The isochorismatase family protein YecD poses an awkward chemical problem at this site. The surface is largely loop, rich in glycine and small polar residues, with acidic side chains nearby and little hydrophobic material beyond a leucine and two prolines. A binder has to cover it while compensating for the water it strips from polar groups.

Target sequence: MSRALILIDIQEGMDSPLWGARNNPDAEHNAARLLSRFRDAGAPLFHVYHLSTRATSPLHPDNGGTKIKAIVAPRDGEPVYSKQTNSAFIGTALESDLRKAGVTGVVIAGLSTPQCISTSVRMAANLGFDTWLAHDACAAFETHADNSWSDGAPKMTADDIHRAEVSMLHGEFCRADSTDAILEALT

Starting minibinder, 64 residues: SNLTPEEQIKLLEEKIAANIRLEFKARDMRDSGEISPETAAKLIEKYVNAAKAAQERIKEIRRQ

Predicted starting complex, target first:
């Protein structure tokens, strides 16, 4: 069994207050703990970052927020992919490179829980990868729940968004666990 | 002059993008030590508030 780490969209633009409050202030630190473990083991690992086509996004190439955060910065020789959708697999070589590396399972961490993380977990599972989600290495943003579809839906906190999404992913698409539990299971 | 709603939105989007670029320039200057964290926080607040106001104005125009 070969298990790879996939880090998704841990970028400087995610710190903009334009996105509202977030949960899990330690998410990037936990992603860095996973990254350190996979590096130390010589295990496969992959970096994905988002390049928004929306001119008003902090993640648009012209707007200064696209750099992967230093705490999880890629090293020379570590694969890095850009994407323009919510899936880490659409428009990238990620699936083919995982299969070439003999990878059959993945650990996913990054931003944001209800968008790129959810989409990529669901897709990894549908592509046949044994998928683990480090839920405390992920975070949601308050602005990622738009209740305007409903007259009476209560406002969701970032924590509400995150917990709801993890609960919908766990069991059906992945094994969701803490970073500590995942690190223990990798021994 | 009388701008169409589409022209107004385009100018507001340019304002949003410009203020985001200024926000991240201020963050870069803080991280390099060129400005203090306190100065950076004031600049970031200014630019983010301008971007938020423009976002709200776009929402108002689209509701018309």
């Amino acid at each position: 069994m070969s298990r790879a780490l996939i880090l998704i969209d841990i970028q400087e633009g995610m710190d903009s207050p334009l996105w509202g409050a977030r949960n899990n202030p330690d998410a990037e630190h936990n992603a860095a703990r996973l990254l350190s473990r996979f590096r130390d083991a010589g295990a496969p690992l992959f970096h994905v970052y988002h390049l928004s086509t929306r001119a008003t996004s902090p993640l648009h190439p012209d707007n200064g927020g696209t750099k992967i955060k230093a705490i999880v910065a890629p090293r020379d020789g570590e694969p890095v992919y850009s994407k323009q959708t919510n899936s880490a697999f659409i428009g990238t070589a990620l699936e083919s490179d995982l299969r070439k590396a003999g990878v059959t399972g993945v650990v996913i961490a990054g931003l944001s829980t209800p968008q790129c993380i959810s989409t990529s977990v669901r897709m990894a599972a549908n592509l046949g990868f044994d998928t683990w989600l480090a839920h405390d290495a992920c975070a949601a943003f308050e602005t990622h729940a738009d209740n305007s579809w409903s007259d009476g839906a209560p406002k969701m906190t970032a924590d509400d968004i995150h917990r709801a999404e993890v609960s919908m992913l766990h069991g059906e698409f992945c094994r969701a666990d803490s970073t500590d539990a995942i690190l223990e299971a990798l021994t | 002059s009388n701008l169409t709603p589409e022209e107004q939105i385009k100018l507001l989007e340019e304002k949003i993008a410009a203020n985001i670029r200024l926000e991240f320039k201020a963050r870069d200057m803080r991280d390099s030590g060129e400005i203090s964290p306190e100065t950076a926080a004031k600049l970031i607040e200014k630019y983010v508030n301008a971007a938020k106001a423009a976002q709200e104005r776009i929402k108002e125009i689209r509701r018309q």

The binder's first helix does most of the touching. Its E13 and I16 rest on target T56, I20 reaches target L18, T56, P58 and N63, and F24 lies against the glycine-rich patch around target G13 and G64. The second helix covers target P17 and L18. Every structure and outcome here is a computed view of the interface, with nothing measured at the bench. Each design is compared with the incumbent, the best design up to that point.

## Design 1: positions 24 and 51

F24R+A51W is predicted to be severely damaging. In the incumbent, F24 lies against target E12, G13, S16, P58, G64 and G65, and A51 meets target L18. The variant cannot be placed reliably. Arginine may cover backbone less well than a ring, or tryptophan may crowd the leucine.

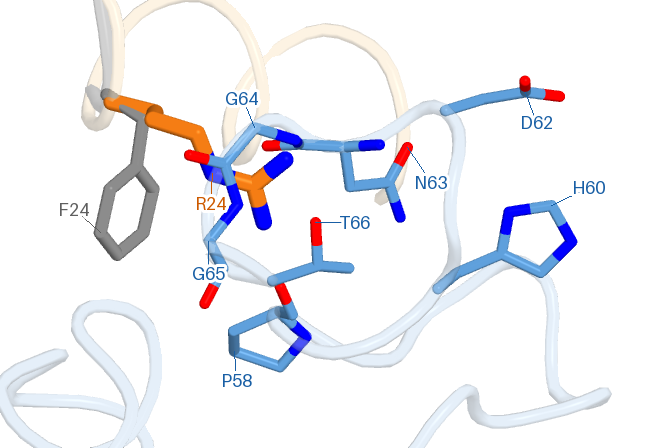
F24R laid onto the earlier pose near target P58, N63 and G64, with the old side chain gray, the new one orange and target residues blue. Throughout, dashed lines are the polar contacts of just the one model drawn; only those that persist from model to model count as bonds in the text.

## Design 2: positions 21 and 48

R21F+V48Q is computed to be strongly unfavorable, and no dependable pose emerges. Phenylalanine cannot reproduce the hydrogen bond from R21 to target N63, while glutamine puts an amide where V48 covers the nonpolar target P17 and L18. Either could be responsible.

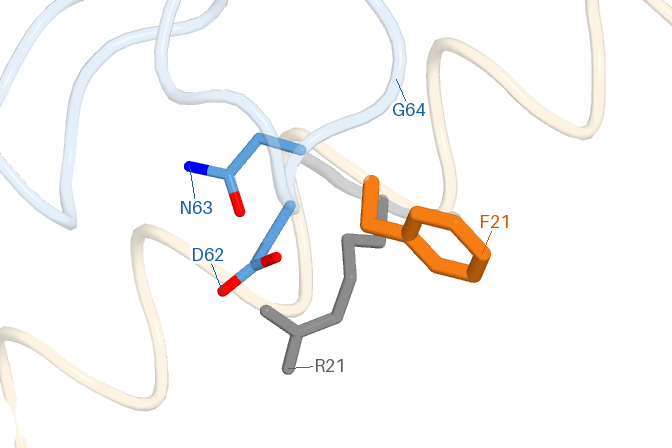
R21F laid onto the earlier pose beside target D62, N63 and G64.

## Design 3: along the first helix

The predicted effect of I16V+A17S+E23M+F24W is positive, and all four replacements enter the incumbent. V16 keeps the contact with target T56. S17 hydrogen-bonds to target N63, which alanine only grazed. M23 trades the glutamate's hydrogen bond with target S16 for packing against target P17 and L18. W24 covers target G13, D15, S16 and G64 and hydrogen-bonds to the N63 backbone, which a phenyl ring cannot do.

Nearby, binder I20 leaves target T56, and binder R21 moves its hydrogen bond from target N63 to the D62 backbone. The gain plausibly comes from better matching of polar and nonpolar groups, though no single replacement can claim it.

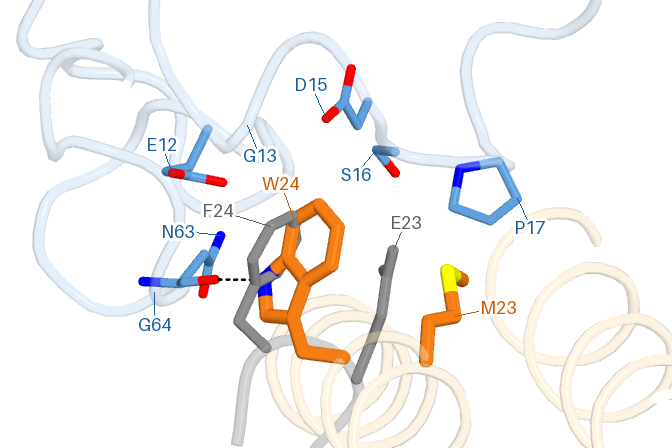
F24W and E23M with target G13, D15, S16, P17, N63 and G64.

## Design 4: positions 21 and 29

R21I+M29E is predicted to be advantageous and becomes the incumbent. I21 gives up the hydrogen bond to the target D62 backbone but still leans on target N63. Position 29 has no persistent target contact before or after. A less flexible side chain at 21 or a more soluble one at 29 might help, but the contacts do not explain the gain.

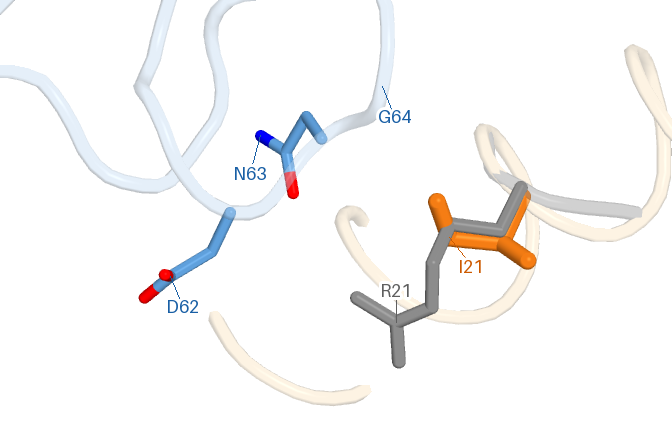
R21I beside target D62, N63 and G64.

## Design 5: mostly the second helix

For R27Y+A51P+Q55V+I58V, the predicted effect is strongly negative. Of the original residues, only Q55 has a substantial contact, with target L18; the others skim the surface. The variant finds no convincing placement. Proline is a natural suspect, since it interrupts the backbone hydrogen bonding of a helix.

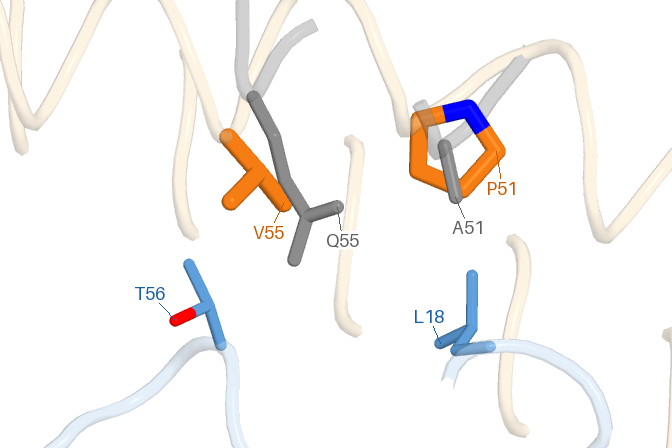
Q55V and A51P near target L18 and T56.

## Design 6: positions 20 and 44

I20V+I44F is computed to be highly unfavorable. In the incumbent, I20 sits among target L18, P58 and N63, and I44 touches target P17. With the new pose uncertain, one can only infer that valine underfills a central position or that phenylalanine is too bulky beside the proline.

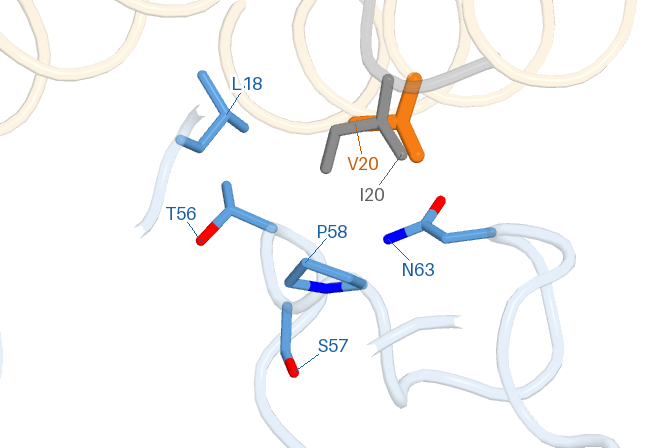
I20V among target L18, T56, S57, P58 and N63.

## Design 7: positions 13 and 16

E13R+V16T is predicted to be very damaging, leaving no trustworthy pose. Both original residues rest on target T56, and E13 also meets target A55. Threonine keeps valine's shape but adds a hydroxyl that may lack a partner, while arginine reverses the charge one turn away.

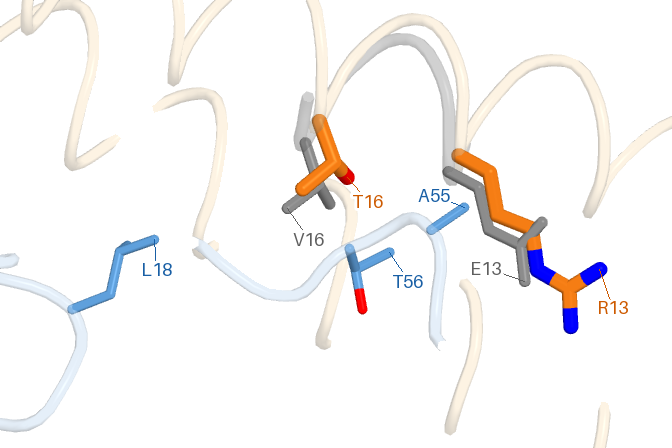
E13R and V16T near target L18, A55 and T56.

## Design 8: positions 21 and 27

I21R+R27H has a large negative predicted effect. Incumbent I21 contacts target N63 and R27 merely brushes target E12; the variant's contacts cannot be assigned. Earlier designs dock with arginine at 21, so histidine or the combination may contribute to a loss this large.

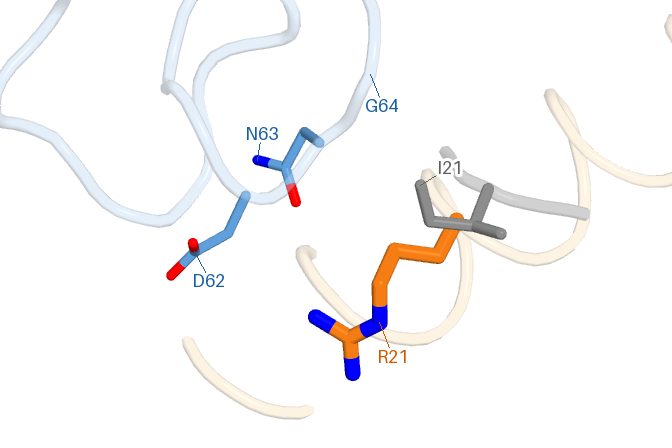
I21R beside target D62, N63 and G64.

## Design 9: across both helices

E13F+M23Y+V48W+Q55E is computed to be strongly unfavorable. E13 normally meets target A55 and T56, while M23, V48 and Q55 together cover target P17 and L18. Three new aromatic rings may be more than these close contacts can accommodate, although there is no reliable pose to confirm it.

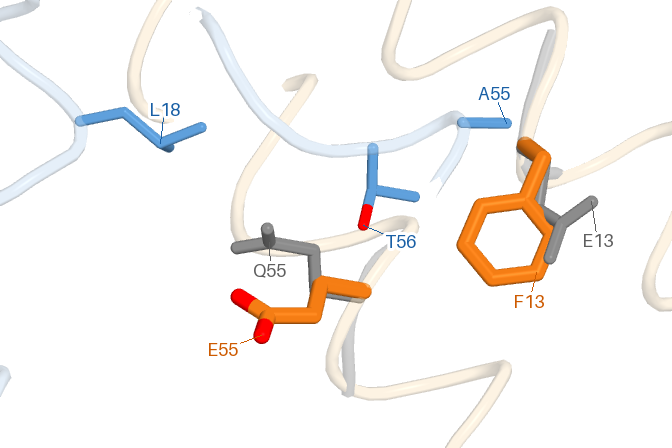
E13F and Q55E laid onto the earlier pose near target L18, A55 and T56.

## Design 10: positions 19 and 44

N19L+I44T is computed to be favorable, and both replacements are carried forward. T44 touches target P17 just as isoleucine did, and neither residue at 19 holds a target contact. The interface offers no clear explanation; leucine's greater helix propensity may steady the binder itself.

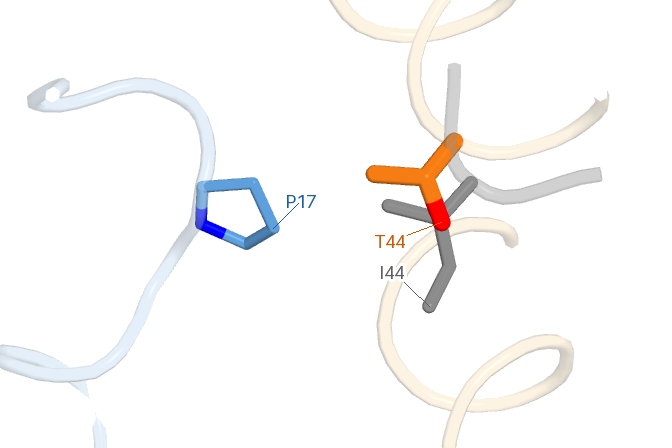
I44T against target P17.

## Design 11: positions 17 and 24

The predicted effect of S17Y+W24Y is sharply negative. Y17 lies against target D62 and N63 but lacks serine's hydrogen bond. Y24 retains only target G64, losing G13, D15, S16 and the bond to the N63 backbone. Binder I20 also leaves target P58, and I21 leaves target N63. The bulk at 17 may prop the helix away, and tyrosine seems a poor substitute for the broader indole.

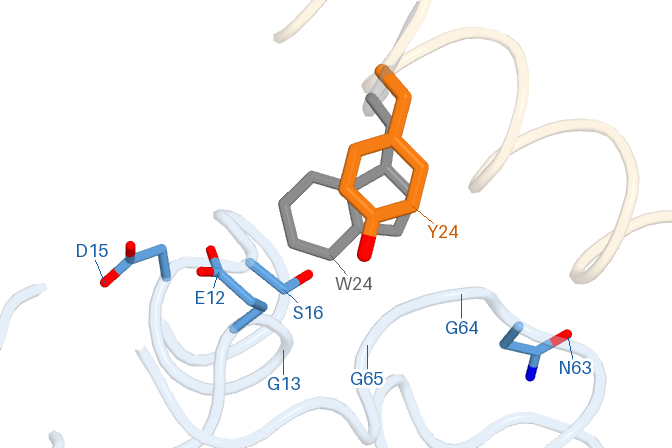
W24Y with target G13, D15, S16, N63 and G64.

## Design 12: positions 16 and 52

V16Q+K52D is predicted to be severely damaging. V16 sits on target T56 and K52 just reaches target L18, but the variant has no well-defined pose. Glutamine may spoil a compact nonpolar contact, and aspartate holds its charge on a short side chain ill suited to a neighboring leucine.

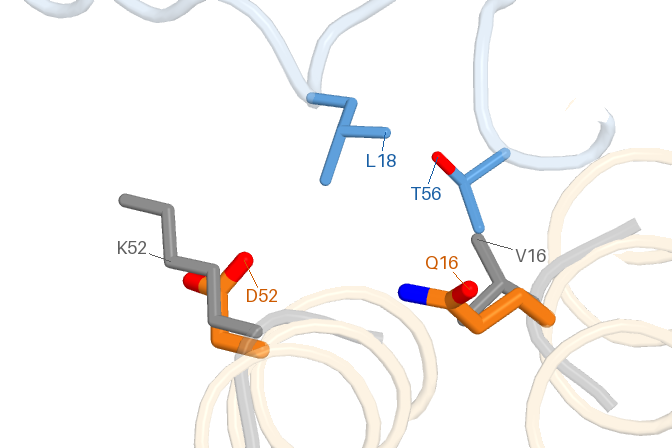
V16Q and K52D laid onto the earlier pose near target L18 and T56.

## Design 13: positions 16 and 44

V16W+T44N is computed to be highly unfavorable. Yet W16 keeps target T56, hydrogen-bonds to its backbone and reaches target L18, while N44 still meets target P17. Binder S17 gains a hydrogen bond to the target A55 backbone, and binder R27 a salt bridge with target E12. These added contacts leave the loss unexplained.

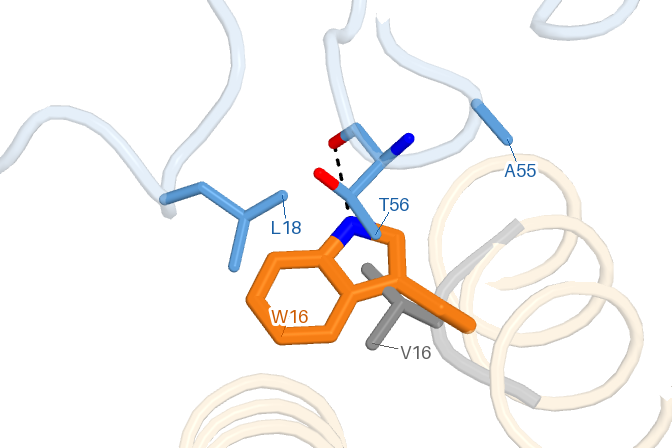
V16W near target L18, A55 and T56.

## Design 14: positions 16 and 20

V16D+I20L has a strongly negative predicted effect. D16 still touches target T56, and L20 still meets target L18, P58 and N63. Around them, binder Q55 settles onto target T56 as E13 leaves it, and M23 loses target L18. Partly burying a carboxylate is a likely cost, and leucine's different branching may disturb the fit.

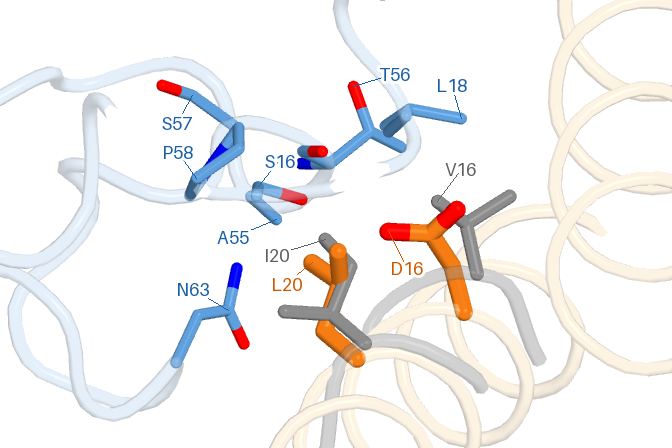
I20L and V16D among target L18, T56, P58 and N63.

## Design 15: positions 20 and 55

I20M+Q55E is computed to be unfavorable. M20 keeps isoleucine's partners and adds target T56 and S57. Where Q55 now only grazes the surface, E55 forms a salt bridge with target R54 and a hydrogen bond to target T56. Binder A51 also closes on target L18. Ordering a flexible methionine or desolvating the charges may cost more than these contacts return.

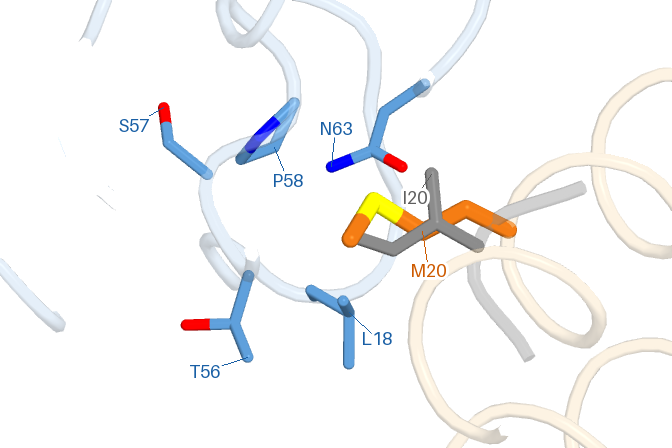
I20M among target L18, T56, S57, P58 and N63.

## Design 16: positions 24 and 51

W24Q+A51I is predicted to be very damaging. Q24 holds none of tryptophan's contacts with the glycine-rich patch, and binder E13 loses target T56. I51 engages target L18 more fully than alanine does, but that apparently cannot offset the missing ring.

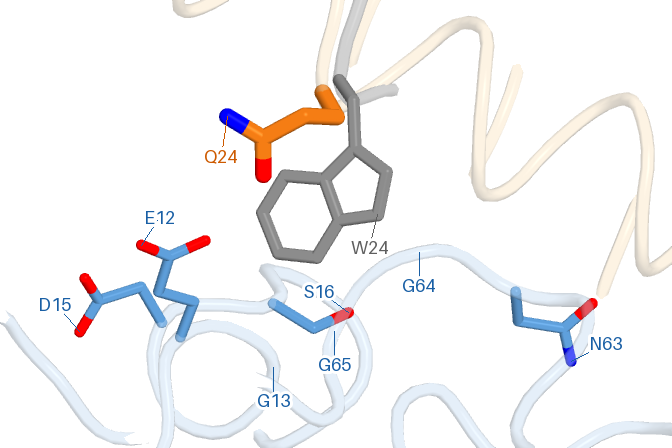
W24Q with target G13, D15, S16, N63 and G64.

## What the target asks of a binder

The best overall is design 10, which carries I16V+A17S+N19L+R21I+E23M+F24W+M29E+I44T. It is computed to be far more favorable than the start, with a confidently predicted interface.

Final sequence: SNLTPEEQIKLLEEKVSALIILMWKARDERDSGEISPETAAKLTEKYVNAAKAAQERIKEIRRQ

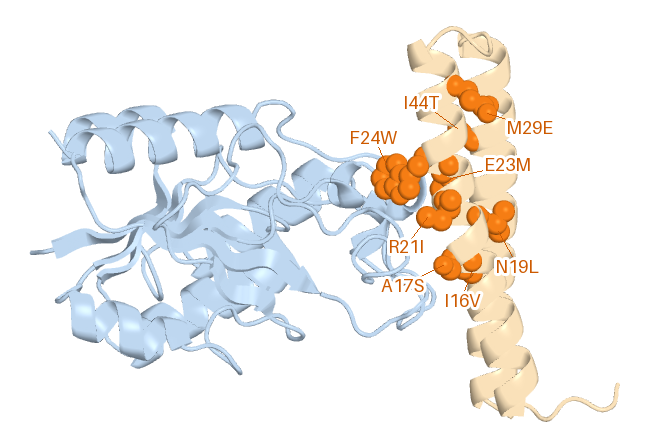
The final complex, with the target pale blue, the binder pale orange and side chains that differ from the start as orange spheres.

The predictions favor a first helix with tryptophan at 24, spread over target G13, D15, S16 and G64 and bonded to the N63 backbone, and a small hydrogen-bonding serine at 17 beside target N63. Around these go aliphatic side chains: valine at 16 on target T56, isoleucine at 20 among target L18, P58 and N63, isoleucine at 21 on target N63, and methionine at 23 over target P17 and L18. At the edges, binder E13 meets target A55 and T56, while the modestly sized T44 and V48 cover target P17.

Because replacements always come in groups, these preferences are inferences. The predictions disfavor designs that give up the indole, put polar or bulky residues at 16, reshape I20, bring large rings against target P17 or place proline within the second helix. Extra contacts, even salt bridges, do not by themselves improve predicted binding.